# Side-chain requirements of a nanobody against a DUF4259 protein

The starting design is a nanobody (VHH) that rests its three binding loops on an acidic, mostly helical face of a DUF4259 domain-containing protein from Corynebacterium.

Target sequence: MSGWEAEVFEVESNIDLLDELADLDSESIVEEVSDLVRIAAEQGAQAEEQDNAQLAATLLAIWAGAPFSDRELAQDYPFILGLRGRGEEDIREIAAGLLEQVESDEDLDAYIEALS

Starting nanobody: QVQLQESGGGTVQPGGSLKLSCSAAPERLSSIRSAGWFRQAPGQEREFVAGIRWIAGSTYYADSVKGRFTISRDNAMNAVYLQMNSVKAEDTAVYYCAAAGRLLLVSFEELYDYWGQGTQVTVSS

Co-folded model of the target and the binder:
Amino acid sequence: MSGWEAEVFEVESNIDLLDELADLDSESIVEEVSDLVRIAAEQGAQAEEQDNAQLAATLLAIWAGAPFSDRELAQDYPFILGLRGRGEEDIREIAAGLLEQVESDEDLDAYIEALS
Amino acid sequence: QVQLQESGGGTVQPGGSLKLSCSAAPERLSSIRSAGWFRQAPGQEREFVAGIRWIAGSTYYADSVKGRFTISRDNAMNAVYLQMNSVKAEDTAVYYCAAAGRLLLVSFEELYDYWGQGTQVTVSS
């Protein structure tokens, strides 16, 4: 498990977002995740919602080919790995921009490179 | 046409409590993913008060109301509540209920699809 994976997926508000997404069909999951990224980039996320924007951008990165190693989460939330290949190019560019702004000690290069 | 309707507004003394309610009428929304309360005092822009994500029930509050206000929802009735405790003069405003069928950054008013007409809360001694 990468340090970034642990940092972003262990936040309580991000687990809550995964639960919200799990109730949707695959097309709706992609749409909502993409819209969260777009809105956060255009409007800025407040501190209490910044974690959700980072999770959404990370999901898009995973779907674009970034690694994900937590097998228990993958079983609990099959869409994390099940939507590989999804995500439009314009949304991927926006997601990369959001991740480039993250202030973390962890290395995000694999995620940003996948989105490029 | 679905419309949200607020109720429970009125006059309350500083330090008092009031509970606002919001529901869809005449029909329920097909699905709600986010709901929130906003308020507007005379001459000011409308500001975020509290928001809730429907499925997980995660709640979010403006700093000015944290610890004093509580948002909650009733899944069966598609209803949203705002419990206002320890109210202050600065809480005087028209309170608006809002809802959306999408996962939102709940503090961004422009992203809500449905709005109520507002209910007046007046805090006076």

Numbering is sequential along each chain and follows no antibody scheme. In CDR1, Arg33 forms a salt bridge with target Asp23. CDR2 lies against target Asp16 and Glu20 and reaches across to Glu48, Glu49 and Asn52. CDR3 sets Leu103 and Leu105 against partly nonpolar surfaces, flanked by polar bonds to target Glu32, Asp35 and Glu49. All structures and outcomes described here are computed predictions that no measurement has confirmed. Each mutant is made from, and compared with, the best sequence so far, called the working design.

## 1. Ile55→Asn + Leu105→Met + Val106→His

The affinity of the Ile55→Asn + Leu105→Met + Val106→His mutant is estimated to be lower than that of the working design. Binder Leu105 originally nestles against target Leu36, Ile39, Ala40 and Glu49, while Ile55 leans on target Glu20. The mutant cannot be placed reliably, but flexible methionine and polar asparagine may fit these surfaces less well.

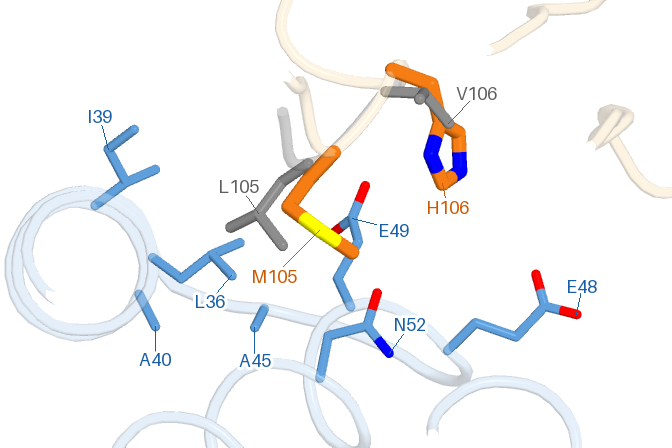
Leu105→Met and Val106→His near target Leu36, Ile39 and Glu49, with old side chains gray, new ones orange and target residues blue. Throughout, dashed lines are the polar contacts of just the one model drawn; the discussion ignores those that don't recur across predictions.

## 2. Arg33→Met + Ser107→Val

Arg33→Met + Ser107→Val is likely a major setback. No dependable complex emerges, although the chemistry suggests a reason. Methionine lacks the charge that pairs binder Arg33 with target Asp23, and valine lacks the hydroxyl through which Ser107 bonds to target Glu49.

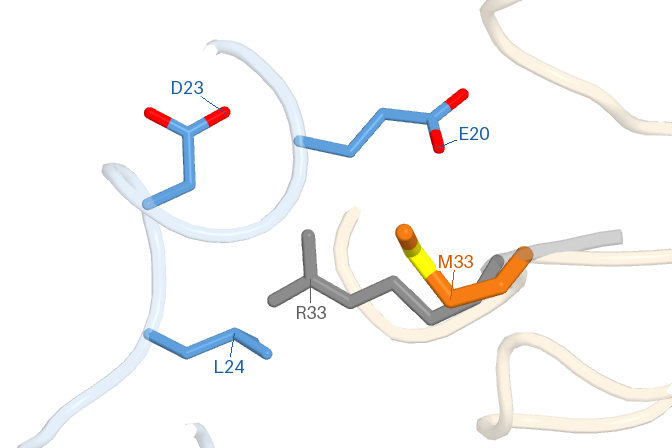
Arg33→Met beside target Glu20, Asp23 and Leu24.

## 3. Ile55→Leu + Leu104→Val + Ser107→Gly

The verdict on Ile55→Leu + Leu104→Val + Ser107→Gly is much poorer predicted binding. The first two changes are conservative, and binder Leu104 only grazes the target. Glycine removes the hydroxyl bonded to target Glu49 and may loosen CDR3, though the mutant's placement is too uncertain to confirm this.

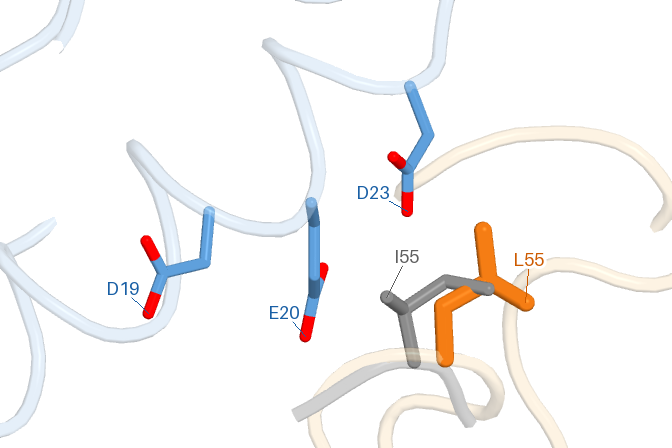
Ile55→Leu beside target Asp19, Glu20 and Asp23.

## 4. Tyr60→Ser + Leu105→His

When Tyr60→Ser + Leu105→His is introduced, modelled affinity falls sharply. Serine is probably too short to cover target Glu48 and Glu49 as the tyrosine ring does, and histidine brings polar atoms to the patch around target Leu36 and Ile39. The new contacts remain unresolved.

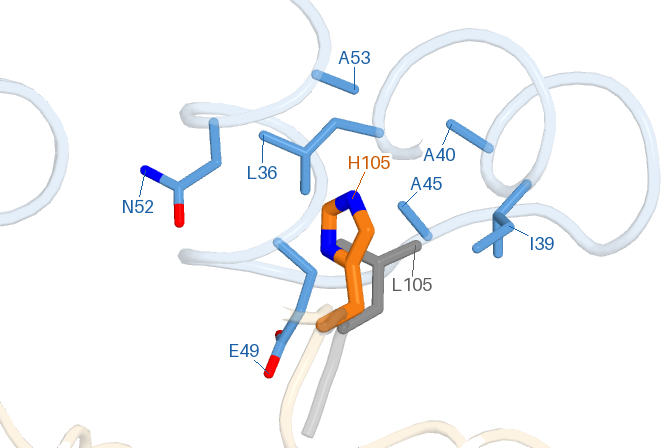
Leu105→His among target Leu36, Ile39, Ala40 and Glu49.

## 5. Ala56→Asn + Leu105→Tyr + Ser107→Asn

In silico, Ala56→Asn + Leu105→Tyr + Ser107→Asn should greatly lower affinity. Each change enlarges a residue already touching the target, Ala56 at target Asp16 and Glu20 and the other two around target Glu49. Crowding is a plausible cause, but there is no trustworthy structure in which to check it.

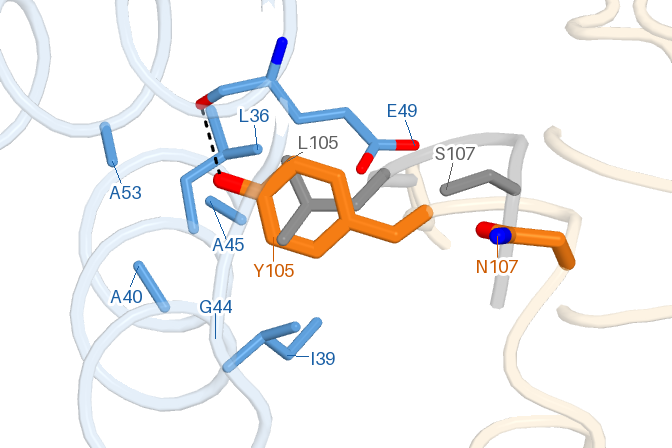
Leu105→Tyr and Ser107→Asn near target Leu36, Ile39, Ala45 and Glu49.

## 6. Arg33→Lys + Tyr60→Gly + Leu105→Arg

The estimated affinity of Arg33→Lys + Tyr60→Gly + Leu105→Arg lies far below that of the working design. Lysine preserves the charge facing target Asp23, but glycine discards a packing ring and arginine replaces a leucine in largely nonpolar surroundings. How the mutant sits is unclear, yet even an acidic target may not accept positive charge everywhere.

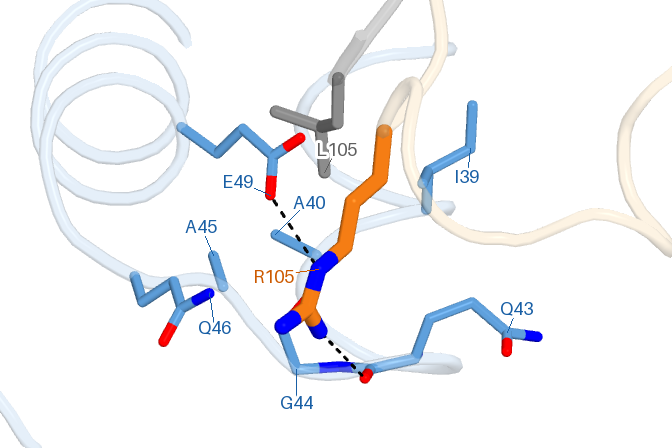
Leu105→Arg near target Ile39, Ala40, Gln43 and Glu49.

## 7. Arg102→Lys + Leu103→Glu + Ser107→Asn

Arg102→Lys + Leu103→Glu + Ser107→Asn is probably a large step backward. Binder Leu103 lies among target Glu20, Leu21 and Glu32, where another carboxylate should be repelled. The other changes may disturb salt bridges to target Glu32 and Asp35 and the hydrogen bond to Glu49. No convincing arrangement is found for the mutant.

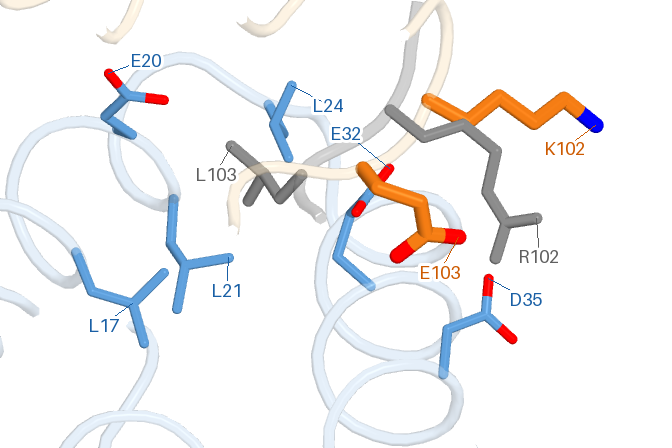
Leu103→Glu and Arg102→Lys near target Glu20, Leu21, Glu32 and Asp35.

## 8. Ser58→Tyr + Arg102→Met + Val106→Lys

In brief, Ser58→Tyr + Arg102→Met + Val106→Lys is predicted to be much worse. Methionine cannot sustain the salt bridges to target Glu32 and Asp35, and tyrosine may be too long to reproduce the serine's hydrogen bond to target Asp16. The mutant's orientation is uncertain, and the starting sequence remains the working design.

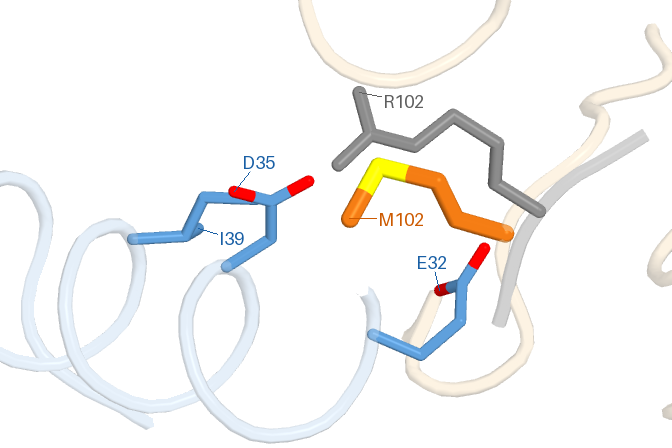
Arg102→Met, laid onto the earlier design's pose, near target Glu32, Asp35 and Ile39.

## 9. Ala56→Val + Phe108→Ala

The net result of Ala56→Val + Phe108→Ala is greatly improved predicted binding. Binder Val56 keeps the backbone hydrogen bond to target Glu20 and extends its packing from target Asp16 and Glu20 to Asp19. A small branched side chain seems to fit the carbon portions of these acidic residues.

Meanwhile, binder Ala108 only brushes target Ile39 and Gln43, whereas phenylalanine pressed against Gln43. The ring is apparently dispensable, though the two contributions cannot be separated. Both changes enter the working design.

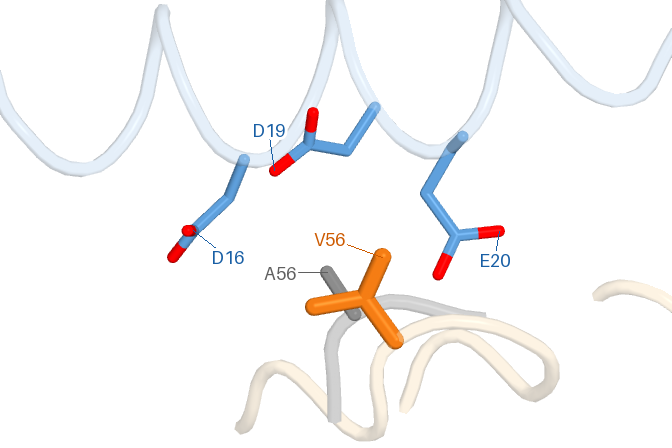
Ala56→Val beside target Asp16, Asp19 and Glu20.

## 10. Tyr60→Phe + Leu103→Ile + Val106→Leu

With Tyr60→Phe + Leu103→Ile + Val106→Leu in the binder, computed affinity roughly holds. Ile103 retains leucine's contacts with target Glu20, Leu21 and Glu32, and Leu106 keeps the backbone bond to target Glu49. Phe60 touches target Glu48 as well as Glu49. The interface is thus little altered, and the mutant is not adopted.

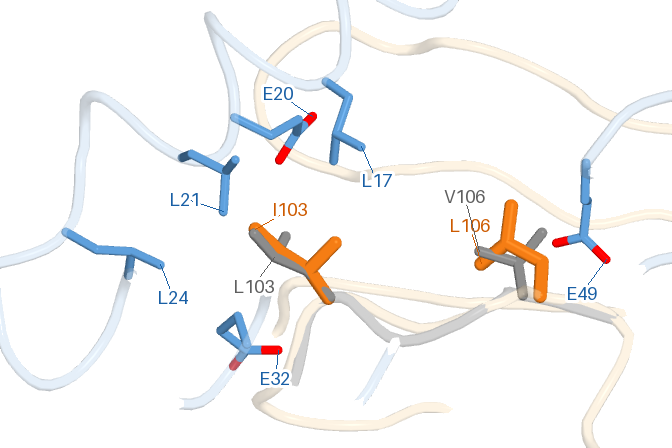
Leu103→Ile and Val106→Leu near target Glu20, Leu21, Glu32 and Glu49.

## 11. Thr59→Val + Tyr60→His + Leu103→Thr

Put briefly, the prediction for Thr59→Val + Tyr60→His + Leu103→Thr is far worse. Binder Thr59 scarcely reaches target Glu48, so the other changes are likelier causes. Threonine offers less nonpolar surface to target Leu21, and histidine a smaller ring to target Glu49. Without a settled binding mode, both explanations remain tentative.

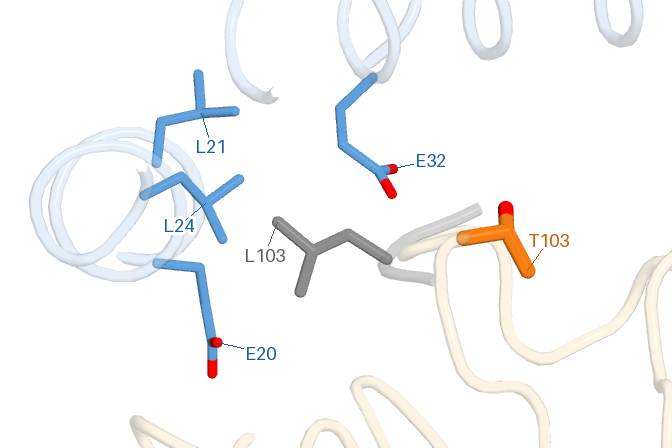
Leu103→Thr among target Glu20, Leu21, Leu24 and Glu32.

## 12. Val56→Arg + Leu103→Phe + Leu111→Val

By computation, Val56→Arg + Leu103→Phe + Leu111→Val should lower affinity. Binder Arg56 gains salt bridges to target Asp16 and Asp19, and Arg53 gains one to target Glu49. However, Phe103 rests on target Asp35, abandoning the packing against Glu20, Leu21 and Glu32 and the backbone bond to Glu32. Binder Val111 also largely withdraws from target Ile39. The added charge pairs apparently fail to offset the lost fit, and the working design stands.

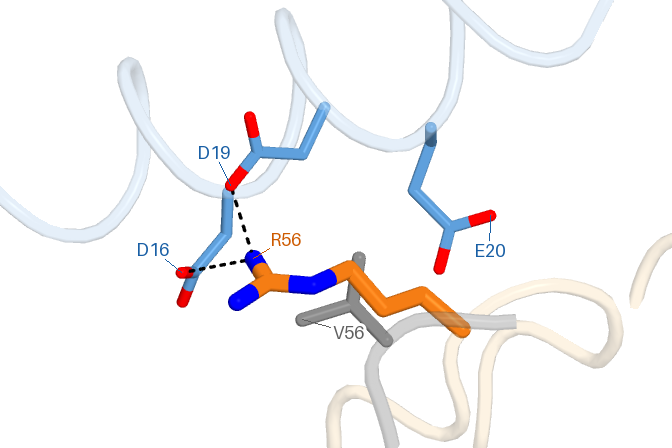
Val56→Arg beside target Asp16, Asp19 and Glu20.

## 13. Ile55→Leu + Leu103→Ile + Leu104→Gly

The affinity of Ile55→Leu + Leu103→Ile + Leu104→Gly is estimated to exceed that of the working design. Binder Leu55 keeps its hold on target Glu20 and adds packing against Asp23. Ile103 preserves the earlier contacts, and Gly104, like its predecessor, hardly meets the target.

Elsewhere, binder Arg53 forms a salt bridge with target Glu49, and Tyr60 and the Tyr61 backbone engage target Glu48, while Leu111 loosens from target Ile39. Glycine may let the loop settle differently, but its effect is not isolated. All three changes are carried forward.

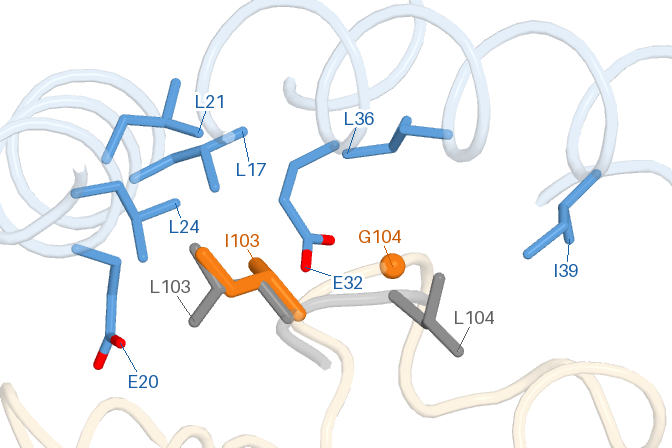
Leu103→Ile and Leu104→Gly near target Glu20, Leu21, Glu32 and Leu36.

## 14. Arg53→Lys + Leu105→Ile + Ser107→Asn

Arg53→Lys + Leu105→Ile + Ser107→Asn is likely a severe setback. All three original residues converge on target Glu49, through a salt bridge, packing and hydrogen bonds respectively. Each replacement keeps its chemical class, yet no reliable complex results, which suggests that exact length and branching matter here.

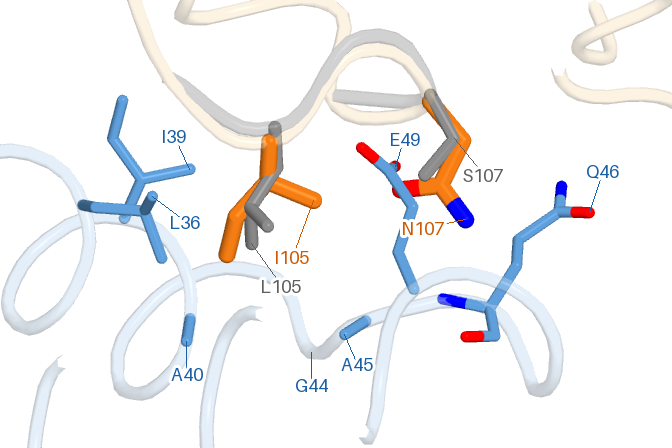
Leu105→Ile and Ser107→Asn, laid onto the earlier design's pose, near target Ile39, Gln46 and Glu49.

## 15. Tyr60→Phe + Val106→Leu + Leu111→Val

The conclusion for Tyr60→Phe + Val106→Leu + Leu111→Val is improved predicted binding. Binder Phe60 still covers target Glu48 and Glu49 but loses tyrosine's hydrogen bond to Asn52, while Leu106 and Val111 keep their predecessors' contacts. Binder Arg53 loses its salt bridge to target Glu49, and Glu110 its packing against target Gln43.

These contacts do not explain the gain. Two of the changes also occur in the neutral mutant 10, so Val111 or the altered background may matter. All three join the working design.

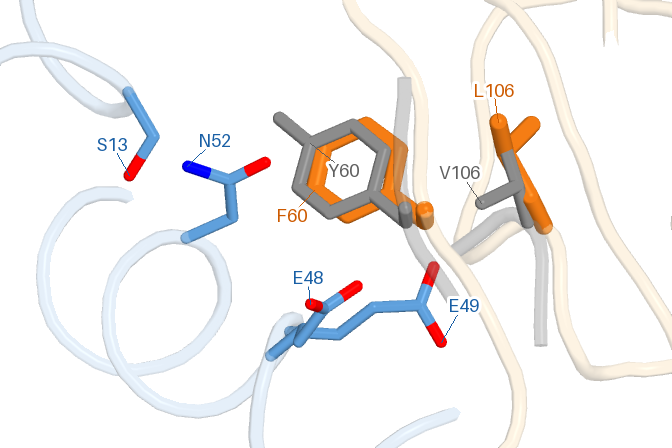
Tyr60→Phe and Val106→Leu near target Glu48, Glu49 and Asn52.

## 16. Val56→Ile + Gly104→Glu + Ser107→Leu

When the binder receives Val56→Ile + Gly104→Glu + Ser107→Leu, expected affinity drops steeply. Leucine cannot supply the serine's side-chain hydrogen bond to target Glu49, glutamate may be repelled by target Glu32, and isoleucine adds bulk near target Asp19. The mutant cannot be positioned with confidence and is set aside.

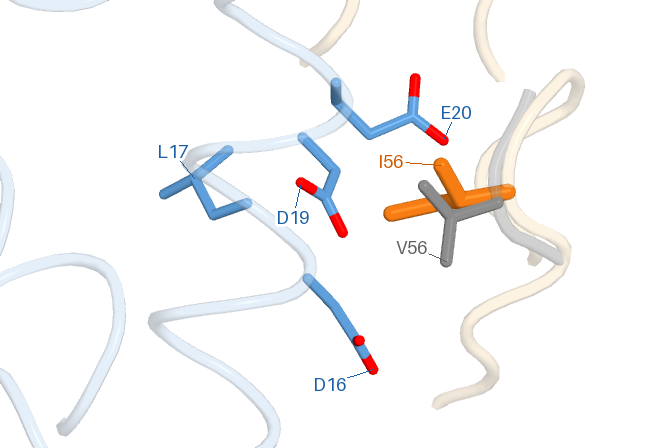
Val56→Ile, laid onto the earlier design's pose, beside target Asp16, Asp19 and Glu20.

## The resulting design and the target's preferences

The best design overall is mutant 15, which is predicted to bind far better than the starting nanobody. It carries Ile55→Leu + Ala56→Val + Tyr60→Phe + Leu103→Ile + Leu104→Gly + Val106→Leu + Phe108→Ala + Leu111→Val.

Final sequence: QVQLQESGGGTVQPGGSLKLSCSAAPERLSSIRSAGWFRQAPGQEREFVAGIRWLVGSTFYADSVKGRFTISRDNAMNAVYLQMNSVKAEDTAVYYCAAAGRIGLLSAEEVYDYWGQGTQVTVSS

Its interface is modelled with confidence and extends into the framework, where binder Phe48 meets target Gln46 and binder Lys66 forms a salt bridge with target Glu48.

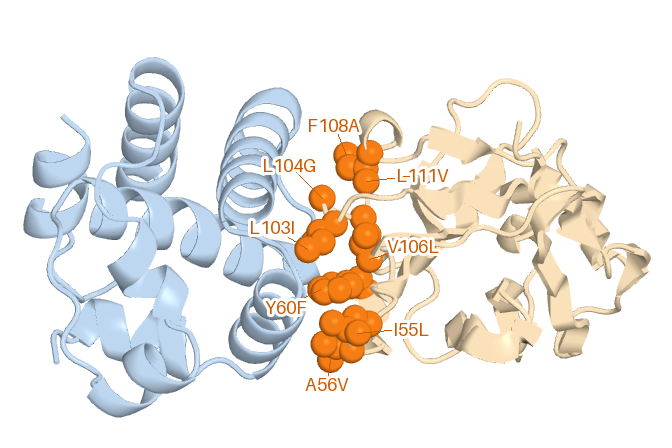
The final complex, with the target pale blue, the binder pale orange and side chains that differ from the start as orange spheres.

The predictions favor closely fitted aliphatic side chains bordered by polar partners for the target's acids, although every preference is inferred from combined changes. In CDR3, they favor leucine or isoleucine at 103 against target Leu21, leucine at 105 against target Leu36, Ile39 and Ala40, and serine at 107 bonded to target Glu49. Every mutant that replaces binder Leu105 or Ser107 fares worse. Position 106 bonds through its backbone and accepts valine or leucine, while 104, 108 and 111 tolerate smaller residues.

In CDR2, the favored pattern is leucine or isoleucine at 55 and valine at 56 along target Glu20, with phenylalanine or tyrosine at 60 over target Glu48 and Glu49. Binder Arg33, Arg53 and Arg102 appear worth keeping opposite target Asp23, Asn52 and Asp35 respectively. The predictions disfavor polar or aromatic residues at binder positions 103 and 105, acidic residues at 103 and 104, very small residues at 60, and extra salt bridges obtained at the expense of packing.